Client: The target is a polymerase beta nucleotidyltransferase domain-containing protein from the unclassified Parcubacteria group, possibly just one domain: MLNLNKVKPKIEEMAKKYNLNFMVVFGSRISGLVHKKSDVDLAYSAKRPLDYQKEYELICELRRVLNLEPKVEIELVNLDNAPPLLSKEVAFKGKLLAEITPRSFVYFQLYAFKLFVEAKPLFALRDKFIAQNL

The starting binder is a nanobody, numbered sequentially along its chain: QVQLVESGGGLVQAGASLRLSCAASGSISDGTGLVYGWYRQAPGKQRELVAAIASGNGFINYADSVKGRFTISRDRAKNMVYLQMNSLKPEDTAVYYCNFDDLAVESFGDSWGQGTQVTVSS

Backbone model:
Amino acid sequence: MLNLNKVKPKIEEMAKKYNLNFMVVFGSRISGLVHKKSDVDLAYSAKRPLDYQKEYELICELRRVLNLEPKVEIELVNLDNAPPLLSKEVAFKGKLLAEITPRSFVYFQLYAFKLFVEAKPLFALRDKFIAQNL
Amino acid sequence: QVQLVESGGGLVQAGASLRLSCAASGSISDGTGLVYGWYRQAPGKQRELVAAIASGNGFINYADSVKGRFTISRDRAKNMVYLQMNSLKPEDTAVYYCNFDDLAVESFGDSWGQGTQVTVSS
């Protein structure tokens, strides 16, 4: 299992090659917990949208750099238009692997904060409706 | 296990000011992901964000309708969150609720207080 410090330089090279703003790892695998299916979740922001071929190539390179076991699935999430709860998880529970565009991650964190607090009444309303509690 | 109590509401005329207070009781970690918010709900409408403040990074967000008139602030020592409301308008009439959350935790908090009524007459 690779040390994150060893893989960061290679992740930065890939982020530059694919014109990313930043890349983040999130989910339980990074915390060292082995309670669930072994999935690796990565998220990125890009300066220009990646087409399907480029995204596939990026996934393949990430699989090699991270030395993932054959059964481990890697998921790569484009943060463009990500839902509020996913954006919150990436922004505040993830670990930054590479940041190419200066301050792009903190601007994403601000966006995720705004998105969450603005959307929160909809989640609370749904929960109160289910619980029939106003 | 936090309980929130809002106070400071009332009936005022347009142009007036009010300061709402939110007292938090119970165990509150002073983590970097804590977010405090003021929300409001007018009759027949959905609850909406008014203002929110994050403790760790200083992020603040205001609804466009209150920007420049309302100020959210926090007193960490007293576990208090305030909403200073200036230049009140009739459309600010609503029940105001405070709420908190932790951005680093998966939570759909249903920890809303009873709220405090603000009524602004013409």

What is the site like?

Consultant: It is helical, with target F92, F113, F116 and V117 offering hydrophobic surface amid charged K88, E89, E118 and K120. The binder meets it with its CDR loops and some framework residues. Every outcome here is inferred from computed structures, and nothing is measured.

Client: The first step edits the binder with F59→N, D101→P and E106→S. How does it bind compared with the start?

Consultant: Far more weakly, by prediction. In CDR2, F59 lies against target V106, Q109, L110 and F113. In CDR3, D101 pairs with target K120, and E106 sits near like-charged E89. The variant has no reliable pose, though losing the aromatic ring is one plausible cause.

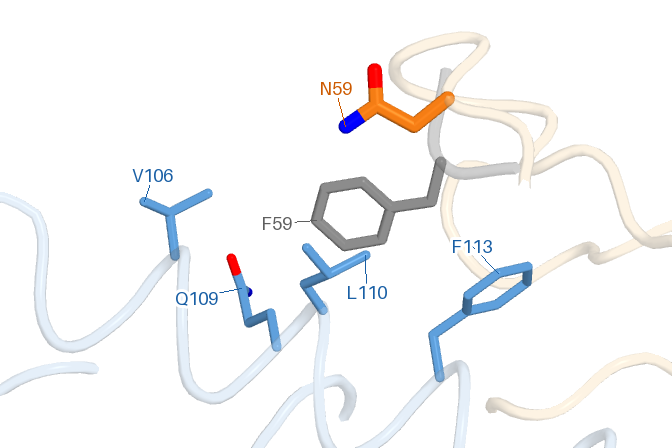
F59→N on the earlier pose near target V106, Q109, L110 and F113, with old side chain gray, new orange and target blue. In every panel, a dashed line is a polar contact in that particular model; the discussion ignores those that don't recur across predictions.

Client: Is F100→W with D101→L affinity-enhancing, affinity-reducing or neutral?

Consultant: Predicted to be strongly affinity-reducing. The binder's F100 backbone and D101 side chain both engage target K120. Leucine cannot hydrogen-bond to that lysine and tryptophan adds bulk, but with the pose uncertain, neither can be singled out.

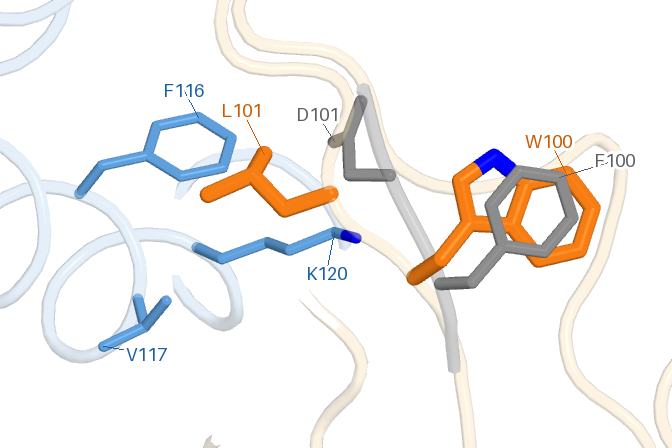
D101→L and F100→W on the earlier pose, with target F116, V117 and K120.

Client: Is D101→H with E106→T predicted to be the better binder?

Consultant: No, predicted far worse. Threonine removes the like charge near target E89, while histidine gives up the salt bridge to K120. No dependable pose emerges to show which matters.

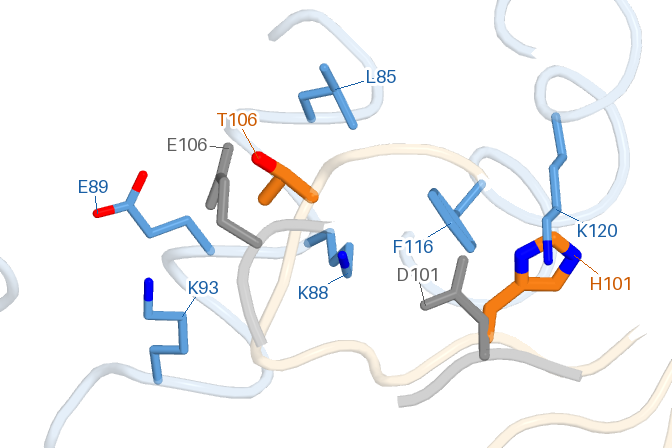
D101→H and E106→T on the earlier pose, with target K88, E89, F116 and K120.

Client: Where does A54→L with D101→Q land relative to the running best, still the start?

Consultant: Above it in the predictions, so both edits carry forward. In CDR2, A54 contacts target F113, whereas leucine also reaches F92, plausibly filling more hydrophobic space. Q101 stays against target F116 and replaces the K120 salt bridge with a hydrogen bond, so a charge here appears dispensable. Binder S107 gains a hydrogen bond to target E89, while F100 and V105 lose their backbone bonds. The edits share the credit.

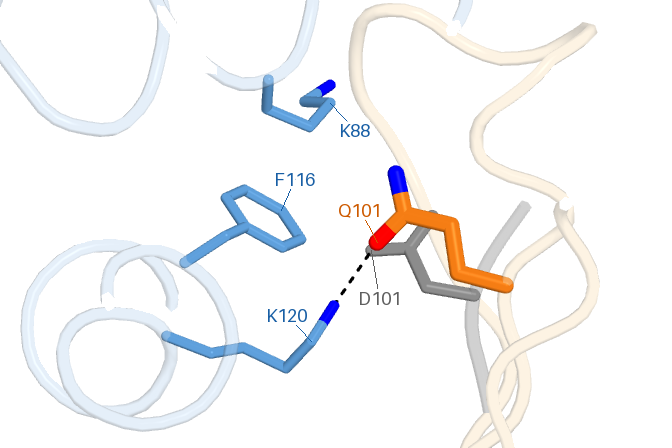
D101→Q with target K88, F116 and K120.

Client: With F59→P, E106→I and S107→G, does the binder become less sticky?

Consultant: Yes, it is expected to be much less sticky. Proline removes the F59 ring from target V106, L110 and F113, and glycine removes the S107 hydroxyl beside target E89 and K93. Binder E106 has little contact to lose. Both proline and glycine may disturb their loops, but the pose is too uncertain to tell.

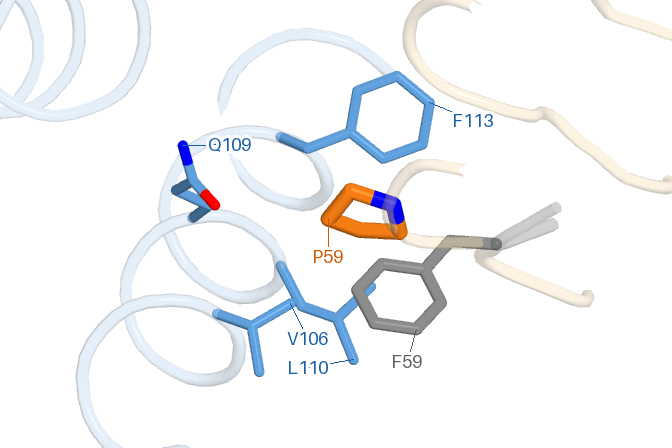
F59→P with target V106, Q109, L110 and F113.

Client: How does I53→E, S107→V and F108→L bind compared with the running best?

Consultant: More weakly, as modelled. Binder position 53 in CDR2 only grazes target F113 either way. V107 loses serine's hydrogen bonds to target K88, E89 and K93, and L108 loses a faint touch on L85. Binder E106 now pairs with target K93 but also nears E89. CDR3 may sit less well, though the cause is not isolated.

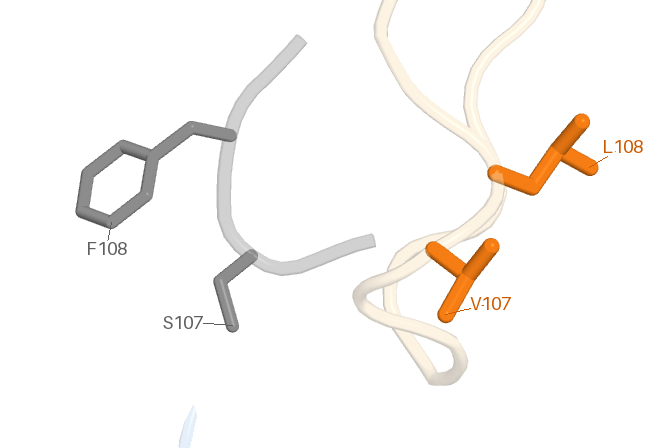
S107→V and F108→L, with the old binder laid onto the new pose.

Client: How would you classify A52→M, A104→V and D110→L?

Consultant: As sharply affinity-reducing in the prediction, with no trustworthy pose. Binder A52 in CDR2 nestles against target F113 and V117, where methionine may not fit. In CDR3, A104 only brushes target F92 and K93, but D110 forms a salt bridge with K120 that leucine cannot keep.

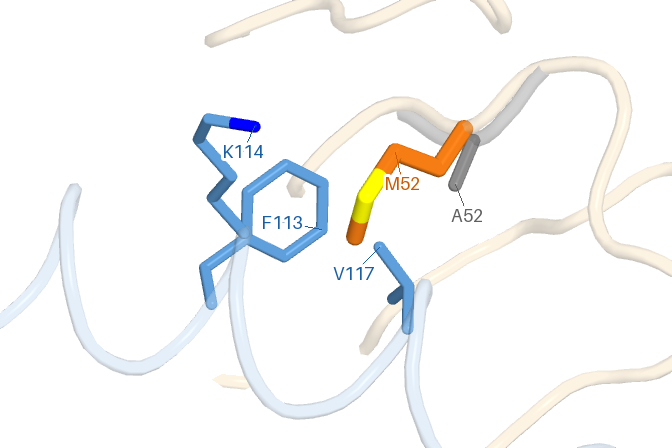
A52→M on the earlier pose, with target F113, K114 and V117.

Client: Is A52→L, E106→K and F108→Y predicted to bind better?

Consultant: No, predicted far worse, and the pose is unresolved. Binder E106 and F108 are only marginal contacts beforehand, although lysine would put a positive charge near target K88 and K93. A larger residue at binder 52 again accompanies a steep drop, suggesting limited room against target F113 and V117.

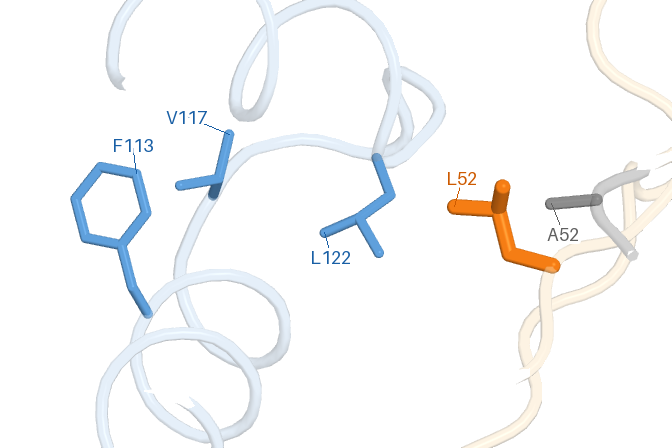
A52→L with target F113, V117 and L122.

Client: Where does G33→K, N57→Q and Q101→G land?

Consultant: On par by computation, so the running best stays. K33 in CDR1 rests against target F92, which glycine hardly reaches. Q57 in CDR2 trades a slight touch on target V106 for a hydrogen bond to Q109. G101 gives up the F116 contact and the bond to K120. Gains may offset losses, and the Q101 side chain seems not to be essential.

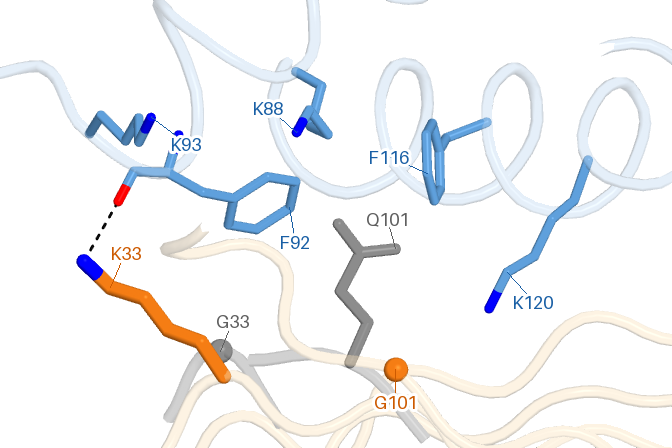
Q101→G and G33→K with target F92, F116 and K120.

Client: Do G33→Y, N57→L and F108→Y make the binder less sticky?

Consultant: No, it is predicted to become stickier, and all three carry forward. Y33 lays a ring against target F92 and hydrogen-bonds to Q109, neither of which glycine can do. L57 leans on Q109, and binder F59 regains contact there. Y108 turns a faint touch on target L85 into firm contact with L85 and R126. The broader coverage probably helps, but F108→Y also appears in a much poorer variant, so it cannot claim the gain alone.

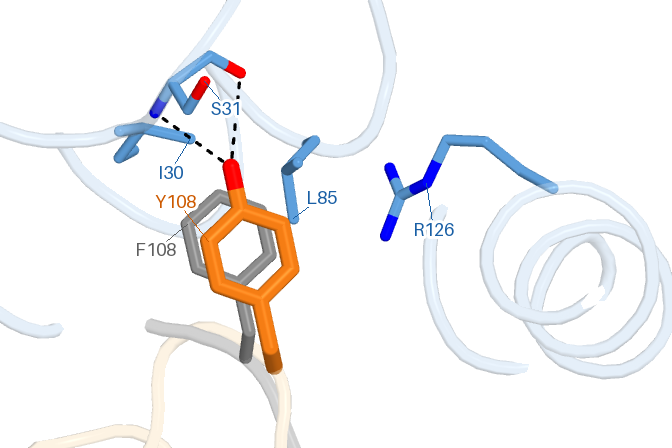
F108→Y with target L85 and R126.

Client: How does I60→T with E106→D bind compared with the new running best?

Consultant: About equally, by prediction. Binder position 60 in CDR2 skims target F113 either way, and the shorter acid at 106 brushes K93 instead of K88. Binder S107 loses its bonds to target K88 and E89, and Y108 its L85 contact, so these appear expendable.

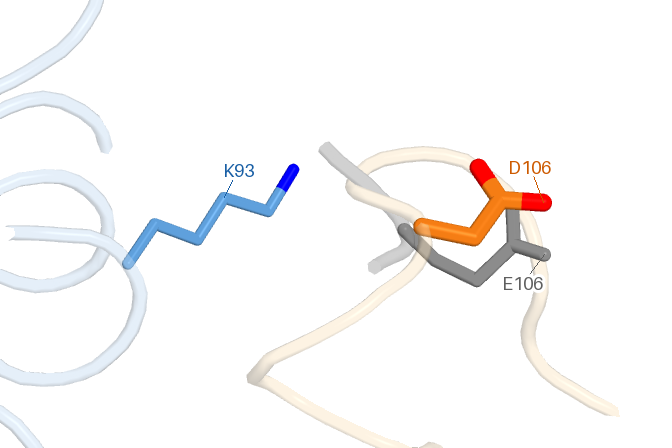
E106→D with target K93.

Client: What class does T32→D with V105→A fall into?

Consultant: Neutral for predicted affinity. Binder position 32 in CDR1 has no lasting target contact before or after. In CDR3, V105 grazes target K93, while A105 bonds to it through the backbone. The same S107 and Y108 contacts drop away, suggesting this stretch of loop can settle in several ways.

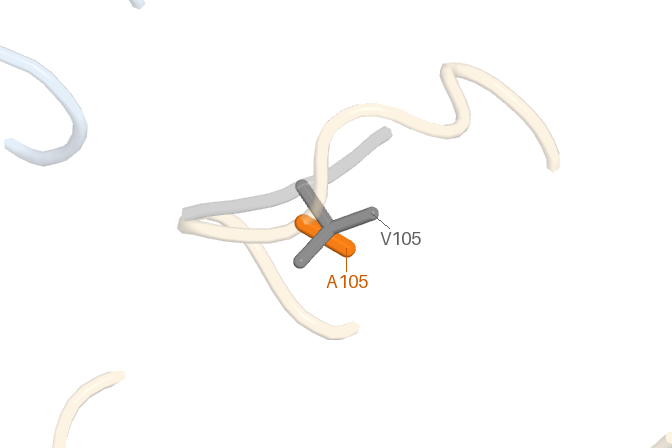
V105→A, with no target residue close enough to draw.

Client: Are I60→T, V105→A and E106→D together predicted to be better?

Consultant: No, predicted comparable, so these are not kept either. Binder T60 and A105 make only glancing contacts, like the residues they replace. D106 gains a salt bridge to target K93 but approaches E89, so attraction and repulsion may cancel. Binder S107 again loses its bonds to K88 and E89.

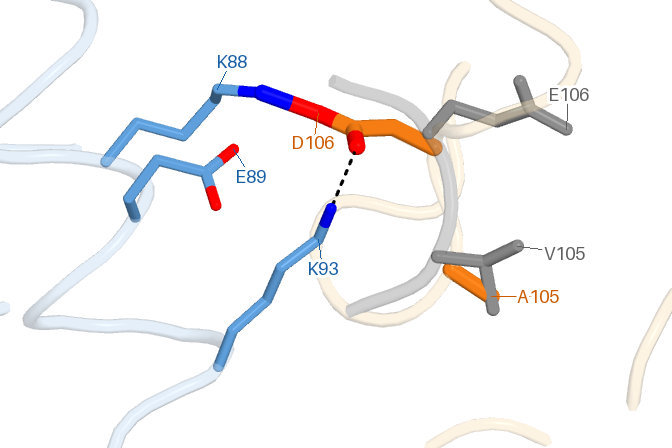
E106→D and V105→A with target K88, E89 and K93.

Client: Where does L54→H with N61→M land?

Consultant: Far below the running best in the predictions. H54 still meets target F92 and F113, but is more polar than leucine. In CDR2, N61 lies against target F113 and K114 and hydrogen-bonds to E118, whereas methionine touches K114 and E118 without that bond. Binder Y33, Q101 and S107 also lose hydrogen bonds. Each edit seems to mismatch the polarity of its surroundings.

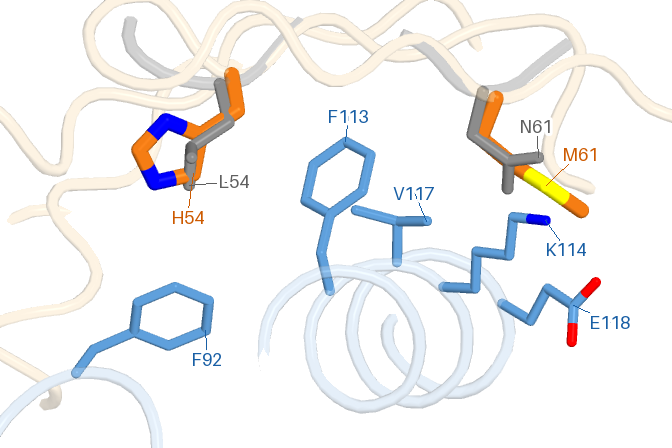
N61→M and L54→H with target F92, F113, K114, V117 and E118.

Client: With Y33→T, F59→H and L103→D, is the binder less sticky?

Consultant: Yes, far less sticky as modelled, and the pose shifts. T33 keeps target F92 but loses the bond to Q109, and H59 no longer reaches V106. In CDR3, L103 lies against target K88, F92 and F116. Aspartate leaves those rings for salt bridges with K88 and K93, close to E89. Binder N61 also loses its bond to target E118. The new charge pairs apparently cannot make up for the lost packing and hydrogen bonds.

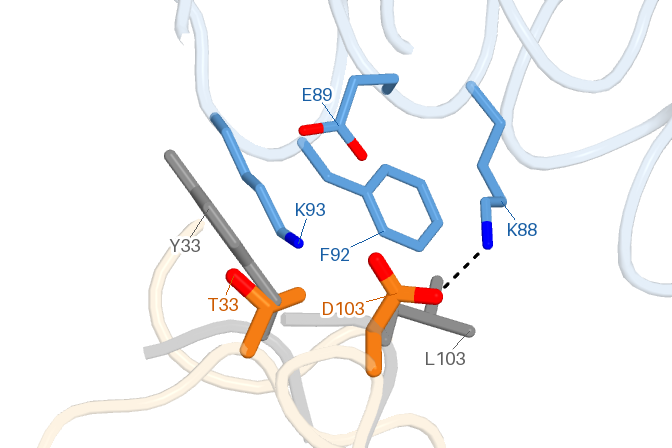
L103→D and Y33→T with target K88, E89, F92 and K93, the old binder laid onto the new pose.

Client: Which design is best overall?

Consultant: The one carrying G33→Y, A54→L, N57→L, D101→Q and F108→Y. It has a confidently modelled interface and is predicted to bind far better than the start: QVQLVESGGGLVQAGASLRLSCAASGSISDGTYLVYGWYRQAPGKQRELVAAILSGLGFINYADSVKGRFTISRDRAKNMVYLQMNSLKPEDTAVYYCNFQDLAVESYGDSWGQGTQVTVSS

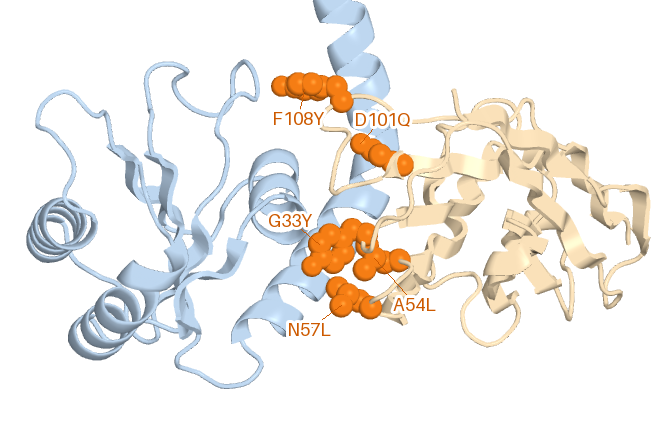
The final complex, target pale blue and binder pale orange, with changed side chains as orange spheres.

Client: What does this target want from a binder?

Consultant: The predictions favor hydrophobic coverage of target F92, F113 and F116, through binder Y33, V35, L54, F59 and L103, with a small A52 against target F113 and V117. Binder L57 extends that coverage to target Q109, and Y108 to L85 and R126. Framework Y39 and L49 flank target V117.

Around this, they favor polar partners: binder Y33 for target Q109, N61 for E118, and N99, Q101 and D110 for K120. Binder positions 32, 60 and 105 tolerate the changes tried, and 106 accepts either acid, though added salt bridges bring no predicted gain.

The edits to avoid are those that enlarge binder A52, replace F59, make L54 or L103 polar, or strip the polar groups from N61 and D110. Every step combines edits, so these are inferences about individual positions.